Researcher: The target is a DUF4411 family protein from Stomatobaculum: MKREIFLIDTNAFISPYRTYYPFDLAPSFWGFLEQSMATGDIVLLDVVYDEVTKGDDDLSQWLSGVAPQCLKRGQADILAVYKQILNDIQQAKTHTGQPLYNAKALNEWAQNDIADPWLVATAKARDYTLVSFESPSGALGASTLGRVKIPDEAKKFGVKCCNLFEMMRALQFQFK

The starting binder is a nanobody: EVQLVESGGGLVQAGGSLRLSCVASGIDINKRAMAWYRQPPGNERDWVATIGPFSITYADSVKGRFTVSRDNAKNTLYLQMNSLEPEDTATYYCWDNKNKIWGQGTLVTVSS

Structure prediction before any mutation:
Amino acid sequence: MKREIFLIDTNAFISPYRTYYPFDLAPSFWGFLEQSMATGDIVLLDVVYDEVTKGDDDLSQWLSGVAPQCLKRGQADILAVYKQILNDIQQAKTHTGQPLYNAKALNEWAQNDIADPWLVATAKARDYTLVSFESPSGALGASTLGRVKIPDEAKKFGVKCCNLFEMMRALQFQFK
Amino acid sequence: EVQLVESGGGLVQAGGSLRLSCVASGIDINKRAMAWYRQPPGNERDWVATIGPFSITYADSVKGRFTVSRDNAKNTLYLQMNSLEPEDTATYYCWDNKNKIWGQGTLVTVSS
């Protein structure tokens, strides 16, 4: 039986911090993240670390202080999948043969410092479960889209996605 | 300038206890993860324990025997080592996760 390893996106830090798990009310959630990163059950990608820590708040200070050695995205296996993902979105078509993604969507994902395609690529190359806050498109292919969504590309590449609560349950976290 | 200075190592018989200290300067140890590592003779450094703002985590090999703590007033990290075994013989290092800085190490020798 293989151990399930989770790859988290930026919103796994930002959304809890800003909304429902502030540090003073839910310290055990942040302890869970500290422990899970320390044990390697949660992997932190370099581009996600950079995005969270470019801020100037308590979350940024916390992550810069507790993050383990981040996974570097530019490794050969990850880069190969990243190129496949960028090619896939350029070639994708609607049901009627029009481009599935408009220029805005393509340009957004082509930026080297945008985490989303790197997250899908990393999860595929290393067989991680990708934690995402995005919902899949309801009718993918019906019309041209202005954004690429992580769950849509993850499905195409056979990457398992889950939400934050699914990860918390899988790692047996409970509030006390 | 950030400095970490370990102390408290020495020779102890199997089953014994030692308390290691790591005095930090130039940082606030309470606002980051601090860790203990150990390097057995002729081997690589092994992770022992991490203390962060919201948690403490131990390697399986030391759970129940070792305890990490810190003293805010003295800016000092501690490692209480109980039920020591010969396999615990190593140079023990303090680690500042944020700055990626090691202390100089303190040698612990556990005799059988």

How does it sit?

Modeller: Mostly against helices. In CDR2, Phe54 nestles among target Phe23, Pro27, Trp30, Glu34 and Trp62, while Ser55 hydrogen-bonds to target Glu34. CDR1 and CDR3 meet the target around its Gly65. Numbering runs sequentially along each chain, and residues are the binder's unless I assign them to the target. All structures and binding changes here are computational predictions, not observations.

Researcher: Is Pro53Ile expected to increase affinity?

Modeller: Yes, an increase is expected. In CDR2, proline touches only target Val66. Isoleucine also reaches target Trp62 and Gly65, and its backbone hydrogen-bonds to target Glu34, plausibly using the amide hydrogen proline lacks. This becomes the best design so far, and each variant builds on the current best.

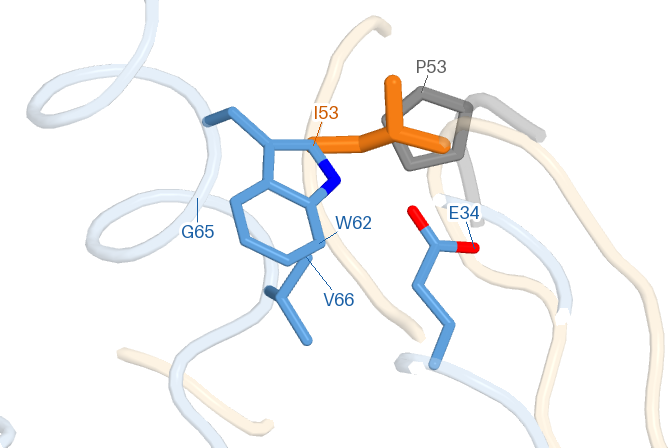
Pro53Ile, with the old side chain gray, the new one orange, and target Glu34, Trp62, Gly65 and Val66 blue. In every panel, a dashed line is a polar contact in that particular model; the text goes by what most predictions agree on, which may be fewer bonds.

Researcher: Is binding diminished with Lys31Tyr and Lys98Asp?

Modeller: Yes, predicted binding is greatly diminished. Position 31 in CDR1 grazes target Gly65 either way. In CDR3, Asp98 rests against target Ala67 but loses lysine's hydrogen bond to target Ser64. That loss or the charge reversal may matter, though neither substitution is isolated.

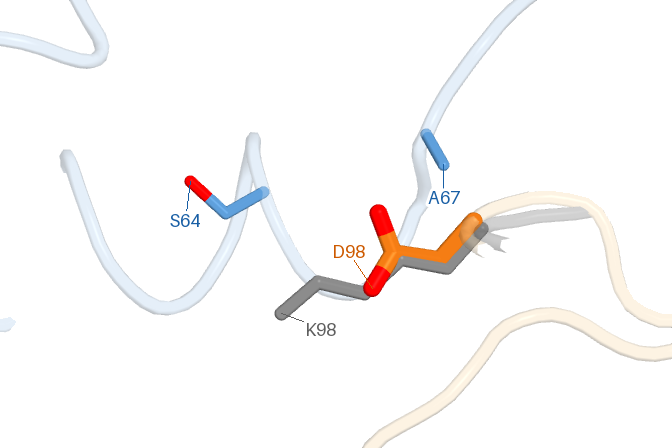
Lys98Asp beside target Ser64 and Ala67.

Researcher: What are Ile53Trp, Ser55Leu and Asn97Val likely to do?

Modeller: Likely diminish binding severely, with no reliable pose emerging. Leucine and valine remove polar groups from positions that hydrogen-bond to target Glu34 and Val66, respectively, and tryptophan may crowd the site.

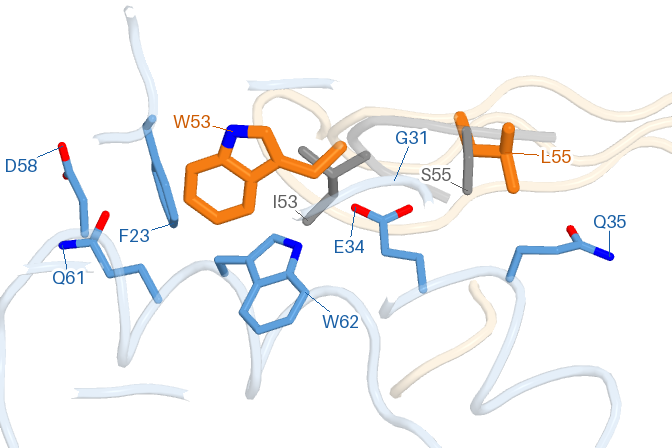
Ile53Trp and Ser55Leu near target Phe23, Glu34, Gln35 and Trp62.

Researcher: What do Phe54Asn, Ser55Arg and Ile56Thr do to affinity?

Modeller: They reduce predicted affinity sharply, and the binder's placement becomes uncertain. CDR2 gives up both its aromatic ring and the serine hydroxyl, and either loss could be responsible.

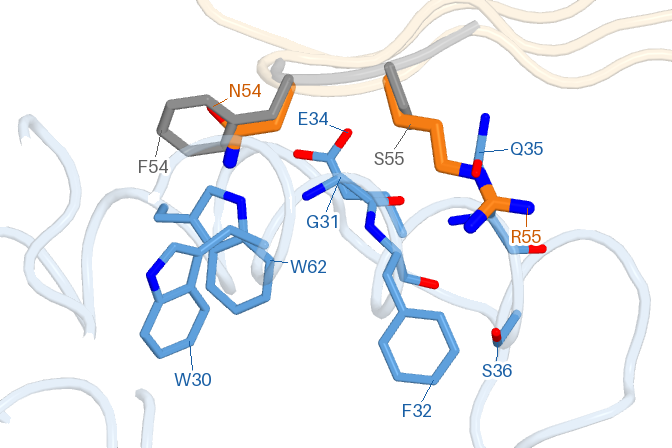
Ser55Arg and Phe54Asn, laid onto the earlier design's pose, near target Trp30, Glu34, Gln35 and Trp62.

Researcher: Ser55Met alone: keep or toss?

Modeller: Toss; modelled binding worsens greatly, without a dependable pose. Serine sits against target Gly31 and Gln35, hydrogen-bonding to the target's Glu34 and Gly31 backbone. Methionine is probably too long for that niche and cannot replace the hydroxyl.

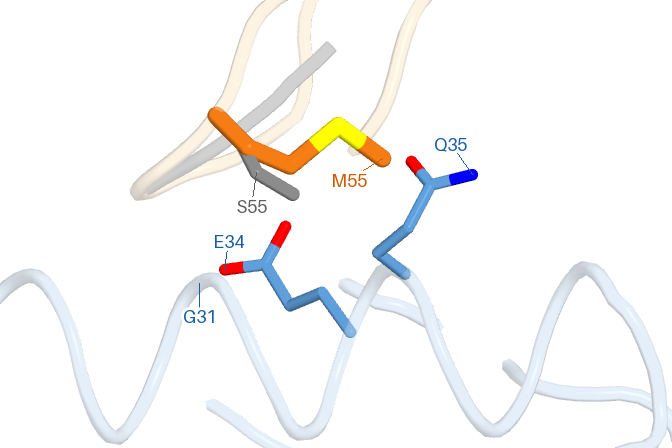
Ser55Met beside target Gly31, Glu34 and Gln35.

Researcher: Would you keep the variant with Phe54Leu, Asn97Val and Lys98Tyr?

Modeller: Drop it; predicted binding suffers badly, and no clear arrangement forms. Leucine may fill the target's aromatic patch poorly, but the CDR3 hydrogen bonds to target Val66 and Ser64 are also at stake.

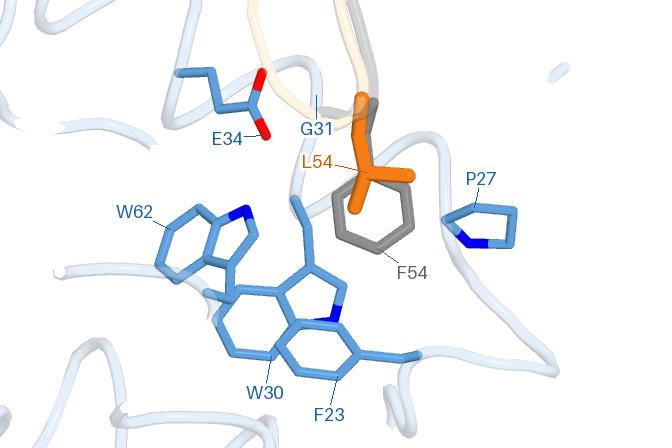
Phe54Leu among target Phe23, Pro27, Trp30 and Trp62.

Researcher: Are Arg32Gln and Ile53Asp expected to increase affinity?

Modeller: No; a large decrease is expected. Gln32 preserves CDR1's contact with target Gly65. Asp53 keeps target Glu34 and Trp62 but loses target Gly65 and Val66, while Ile56 loses its backbone bond to target Gln35. A carboxylate may be unwelcome so near the target's glutamate.

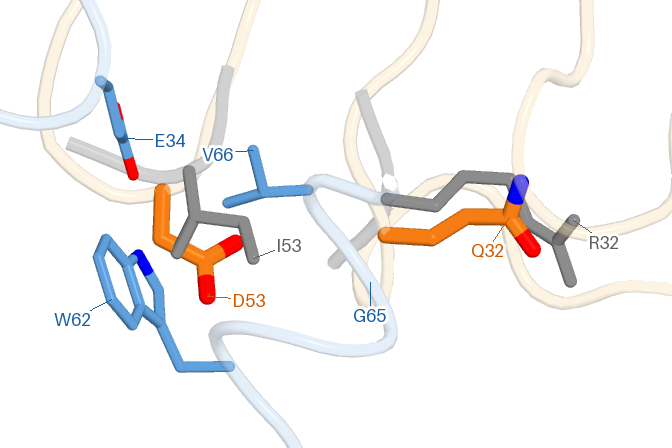
Ile53Asp and Arg32Gln with target Glu34, Trp62, Gly65 and Val66.

Researcher: Is binding diminished in the Asn97Ile variant?

Modeller: Yes, it is predicted to be. Asparagine hydrogen-bonds to the backbone of target Val66, whereas isoleucine only brushes target Val66, Ala67 and Pro68. It seems to surrender a bond for little packing.

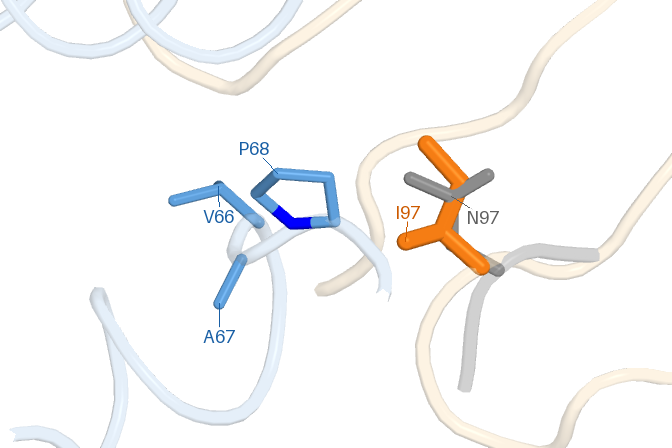
Asn97Ile beside target Val66, Ala67 and Pro68.

Researcher: What are Lys31Phe and Ala33Leu likely to do to binding?

Modeller: Enhance it, the predictions say. Lys31 hardly reaches the target, but phenylalanine lies against target Phe23, Gln61 and Trp62. Leu33 retains alanine's backbone bond to target Gly65 and contact with target Val66. The aromatic packing is a tempting explanation, though either substitution could contribute. Both carry forward.

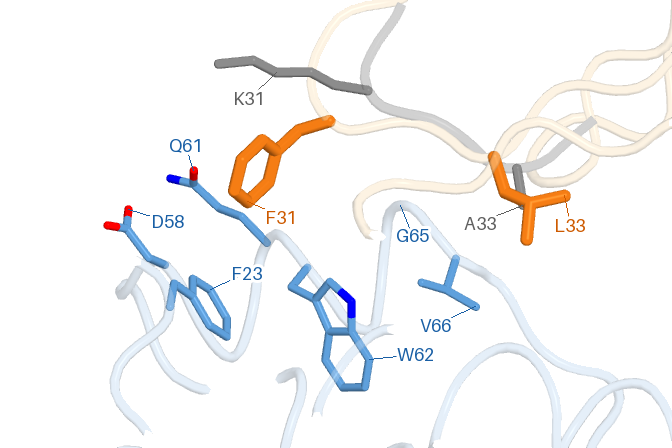
Lys31Phe and Ala33Leu with target Phe23, Gln61, Trp62, Gly65 and Val66.

Researcher: What do Phe31Gln and Phe54Trp do to affinity?

Modeller: They reduce computed affinity. Gln31 gives up the ring's packing and merely skims target Gln61 and Gly65. Trp54 covers the same patch as phenylalanine, plus target Glu34, so the cost may lie at position 31, but tryptophan isn't cleared.

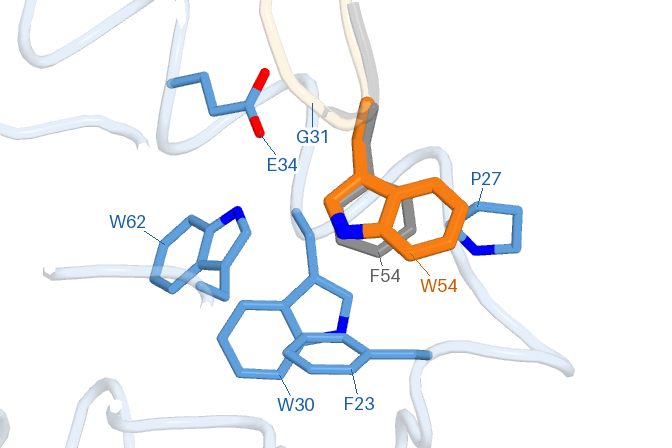
Phe54Trp among target Phe23, Pro27, Trp30, Glu34 and Trp62.

Researcher: Ile53Val, Ser55Lys and Asn97Gln: keep or toss?

Modeller: Toss; predicted binding is far worse. Gln97 preserves the bonds to the target's backbone, but Val53 loses target Gly65, and Lys55 loses the bonds to target Glu34 and contact with target Gln35. That again suggests position 55 suits a small polar residue.

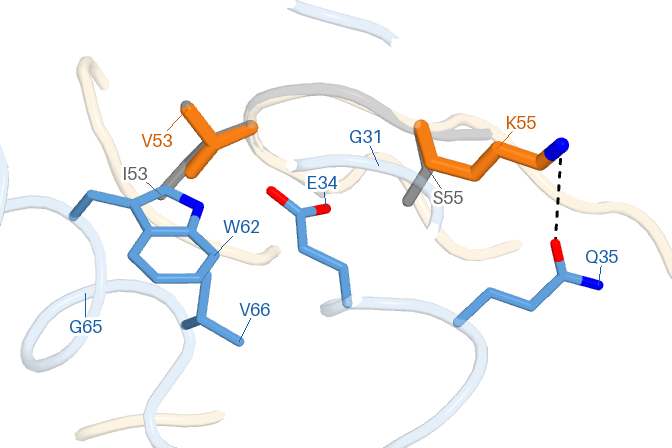
Ile53Val and Ser55Lys near target Gly31, Glu34, Gln35 and Trp62.

Researcher: Would you keep Thr57Ala or drop it?

Modeller: Drop it; modelled binding suffers. This CDR2 threonine leans on target Gln35, which alanine scarcely reaches. Contacts also shift elsewhere, with Phe31 leaving target Phe23 and Trp62, so the cost may not be purely local.

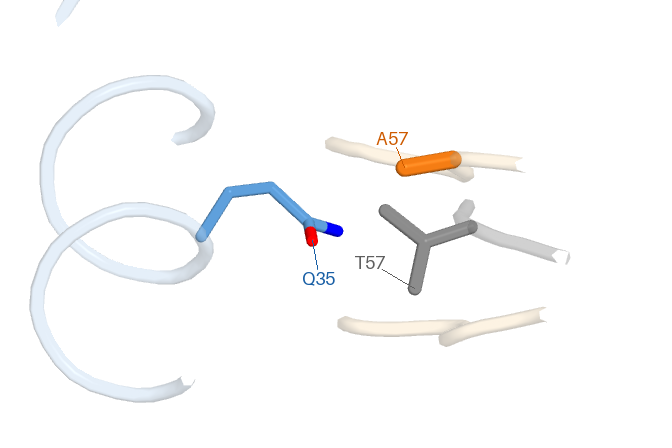
Thr57Ala beside target Gln35.

Researcher: Are Leu33Ala and Asn97Leu expected to increase affinity?

Modeller: No; a large decrease is expected. Ala33 keeps leucine's contacts, but Leu97 trades hydrogen bonds to the target's Val66 and Ala67 backbone for glancing touches, and Phe31 loses its packing. The missing bonds plausibly contribute, as with Asn97Ile.

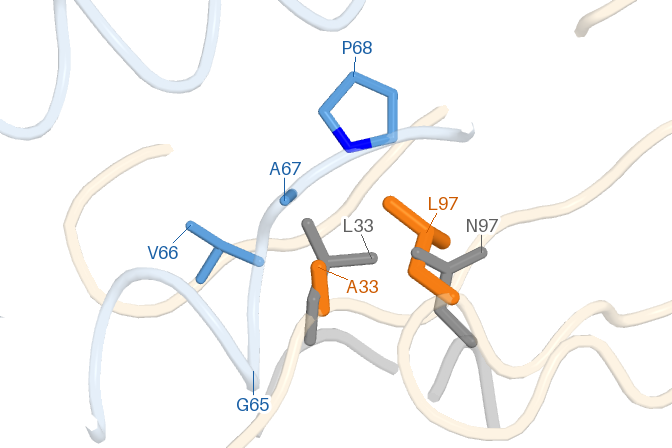
Asn97Leu and Leu33Ala with target Gly65, Val66, Ala67 and Pro68.

Researcher: Is binding diminished in the Leu33Phe variant?

Modeller: Yes, predicted binding is diminished. The ring keeps leucine's contacts and adds target Glu34 and Ala38, yet Phe31 comes away from target Phe23, Gln61 and Trp62. The extra bulk may seat CDR1 less favorably.

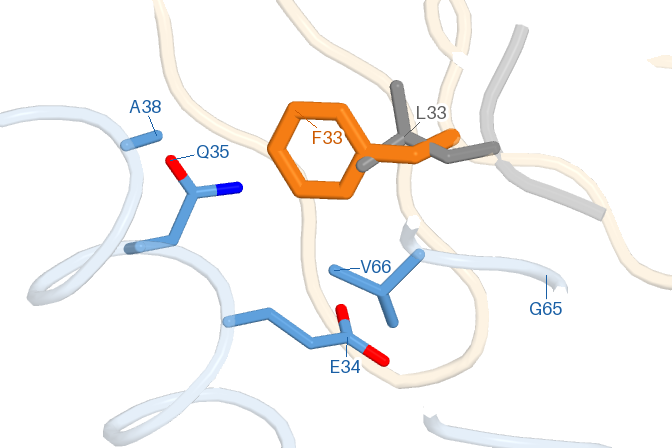
Leu33Phe near target Glu34, Ala38, Gly65 and Val66.

Researcher: What are Phe31Thr, Asn97Met and Lys98Gln likely to do?

Modeller: A steep fall in binding is predicted, with no trustworthy pose. They remove the ring at 31 and replace two CDR3 residues that hydrogen-bond to target Ser64, Val66 and Ala67. Their effects can't be separated.

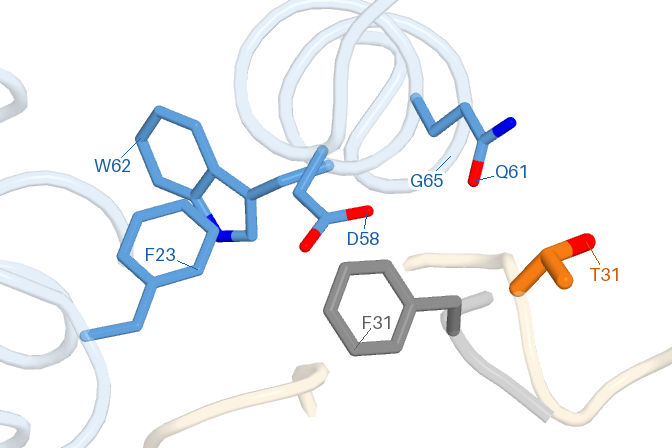
Phe31Thr near target Phe23, Gln61 and Trp62.

Researcher: What do Ile53Arg, Asn97Phe and Lys100Gln do to affinity?

Modeller: They raise predicted affinity, and the pose shifts. Arg53 keeps target Glu34 and Trp62 and exchanges target Gly65 for Phe23; arginine often suits aromatic neighbors. Phe97 replaces asparagine's bonds with packing against target Ala38 and Pro68 and a backbone bond to target Gln69. Gln100 also meets that glutamine, where lysine had no steady partner. Phe31 loses its packing, so that contact appears dispensable in this pose. No substitution earns sole credit, and all three join the best design so far.

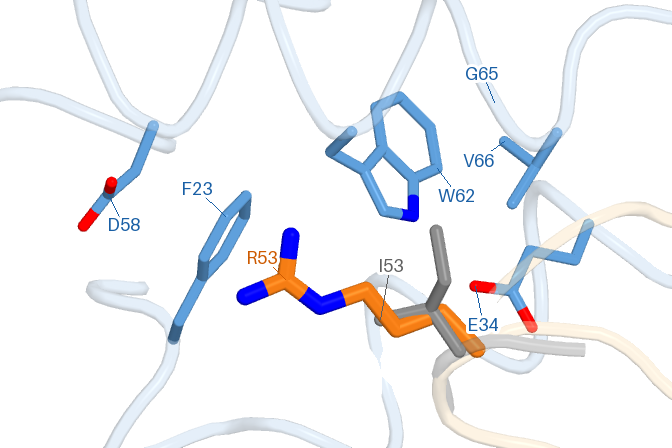
Ile53Arg among target Phe23, Glu34, Asp58 and Trp62.

Researcher: Phe54Arg: keep or toss?

Modeller: Toss; computed binding worsens drastically, and the binder has no convincing placement. The patch formed by target Phe23, Pro27, Trp30 and Trp62 probably needs a hydrophobic ring here, which a flexible, charged chain cannot replace.

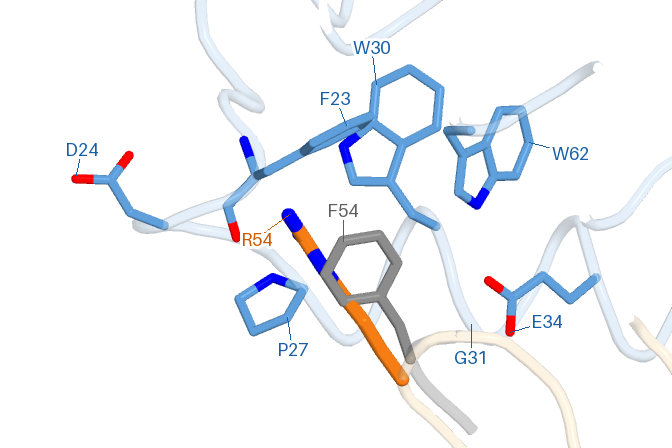
Phe54Arg, laid onto the earlier design's pose, among target Phe23, Pro27, Trp30 and Trp62.

Researcher: Which design is best overall?

Modeller: The one carrying Lys31Phe, Ala33Leu, Pro53Arg, Asn97Phe and Lys100Gln relative to the start. It is predicted to bind far better than the starting design, through a confidently modelled interface: EVQLVESGGGLVQAGGSLRLSCVASGIDINFRLMAWYRQPPGNERDWVATIGRFSITYADSVKGRFTVSRDNAKNTLYLQMNSLEPEDTATYYCWDFKNQIWGQGTLVTVSS

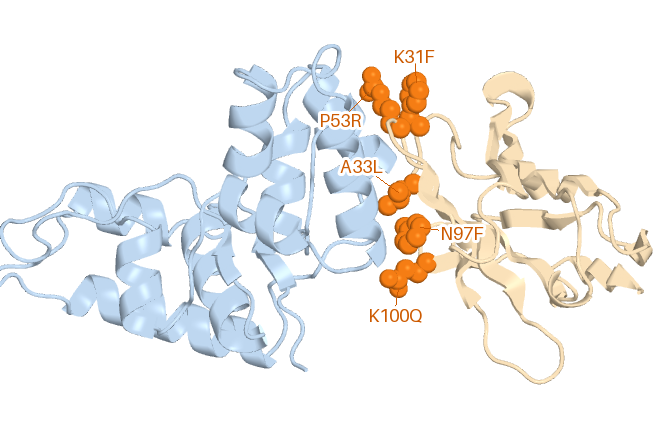
The final complex, with the target pale blue, the binder pale orange and side chains that differ from the start as orange spheres.

Researcher: What does this target want from a binder?

Modeller: The predictions favor a CDR2 core: Phe54 in the target's aromatic patch, a small hydroxyl-bearing Ser55 bonding to target Gly31 and Glu34, and Thr57 against target Gln35. Position 53 does well with isoleucine or, in the final combination, arginine, each touching target Trp62 while its backbone bonds to target Glu34.

Around that core, they favor leucine at 33 against target Val66, and retain Lys98, which bonds to target Tyr49 and Ser64. Position 97 suits either asparagine bonding to the target's backbone or, alongside Arg53 and Gln100, phenylalanine against target Ala38 and Pro68.

They disfavor arginine at 54, long side chains at 55, alanine at 57, phenylalanine at 33 and aliphatic residues at 97. Aspartate at 53 or 98 also looks unfavorable, though each appears only alongside another substitution.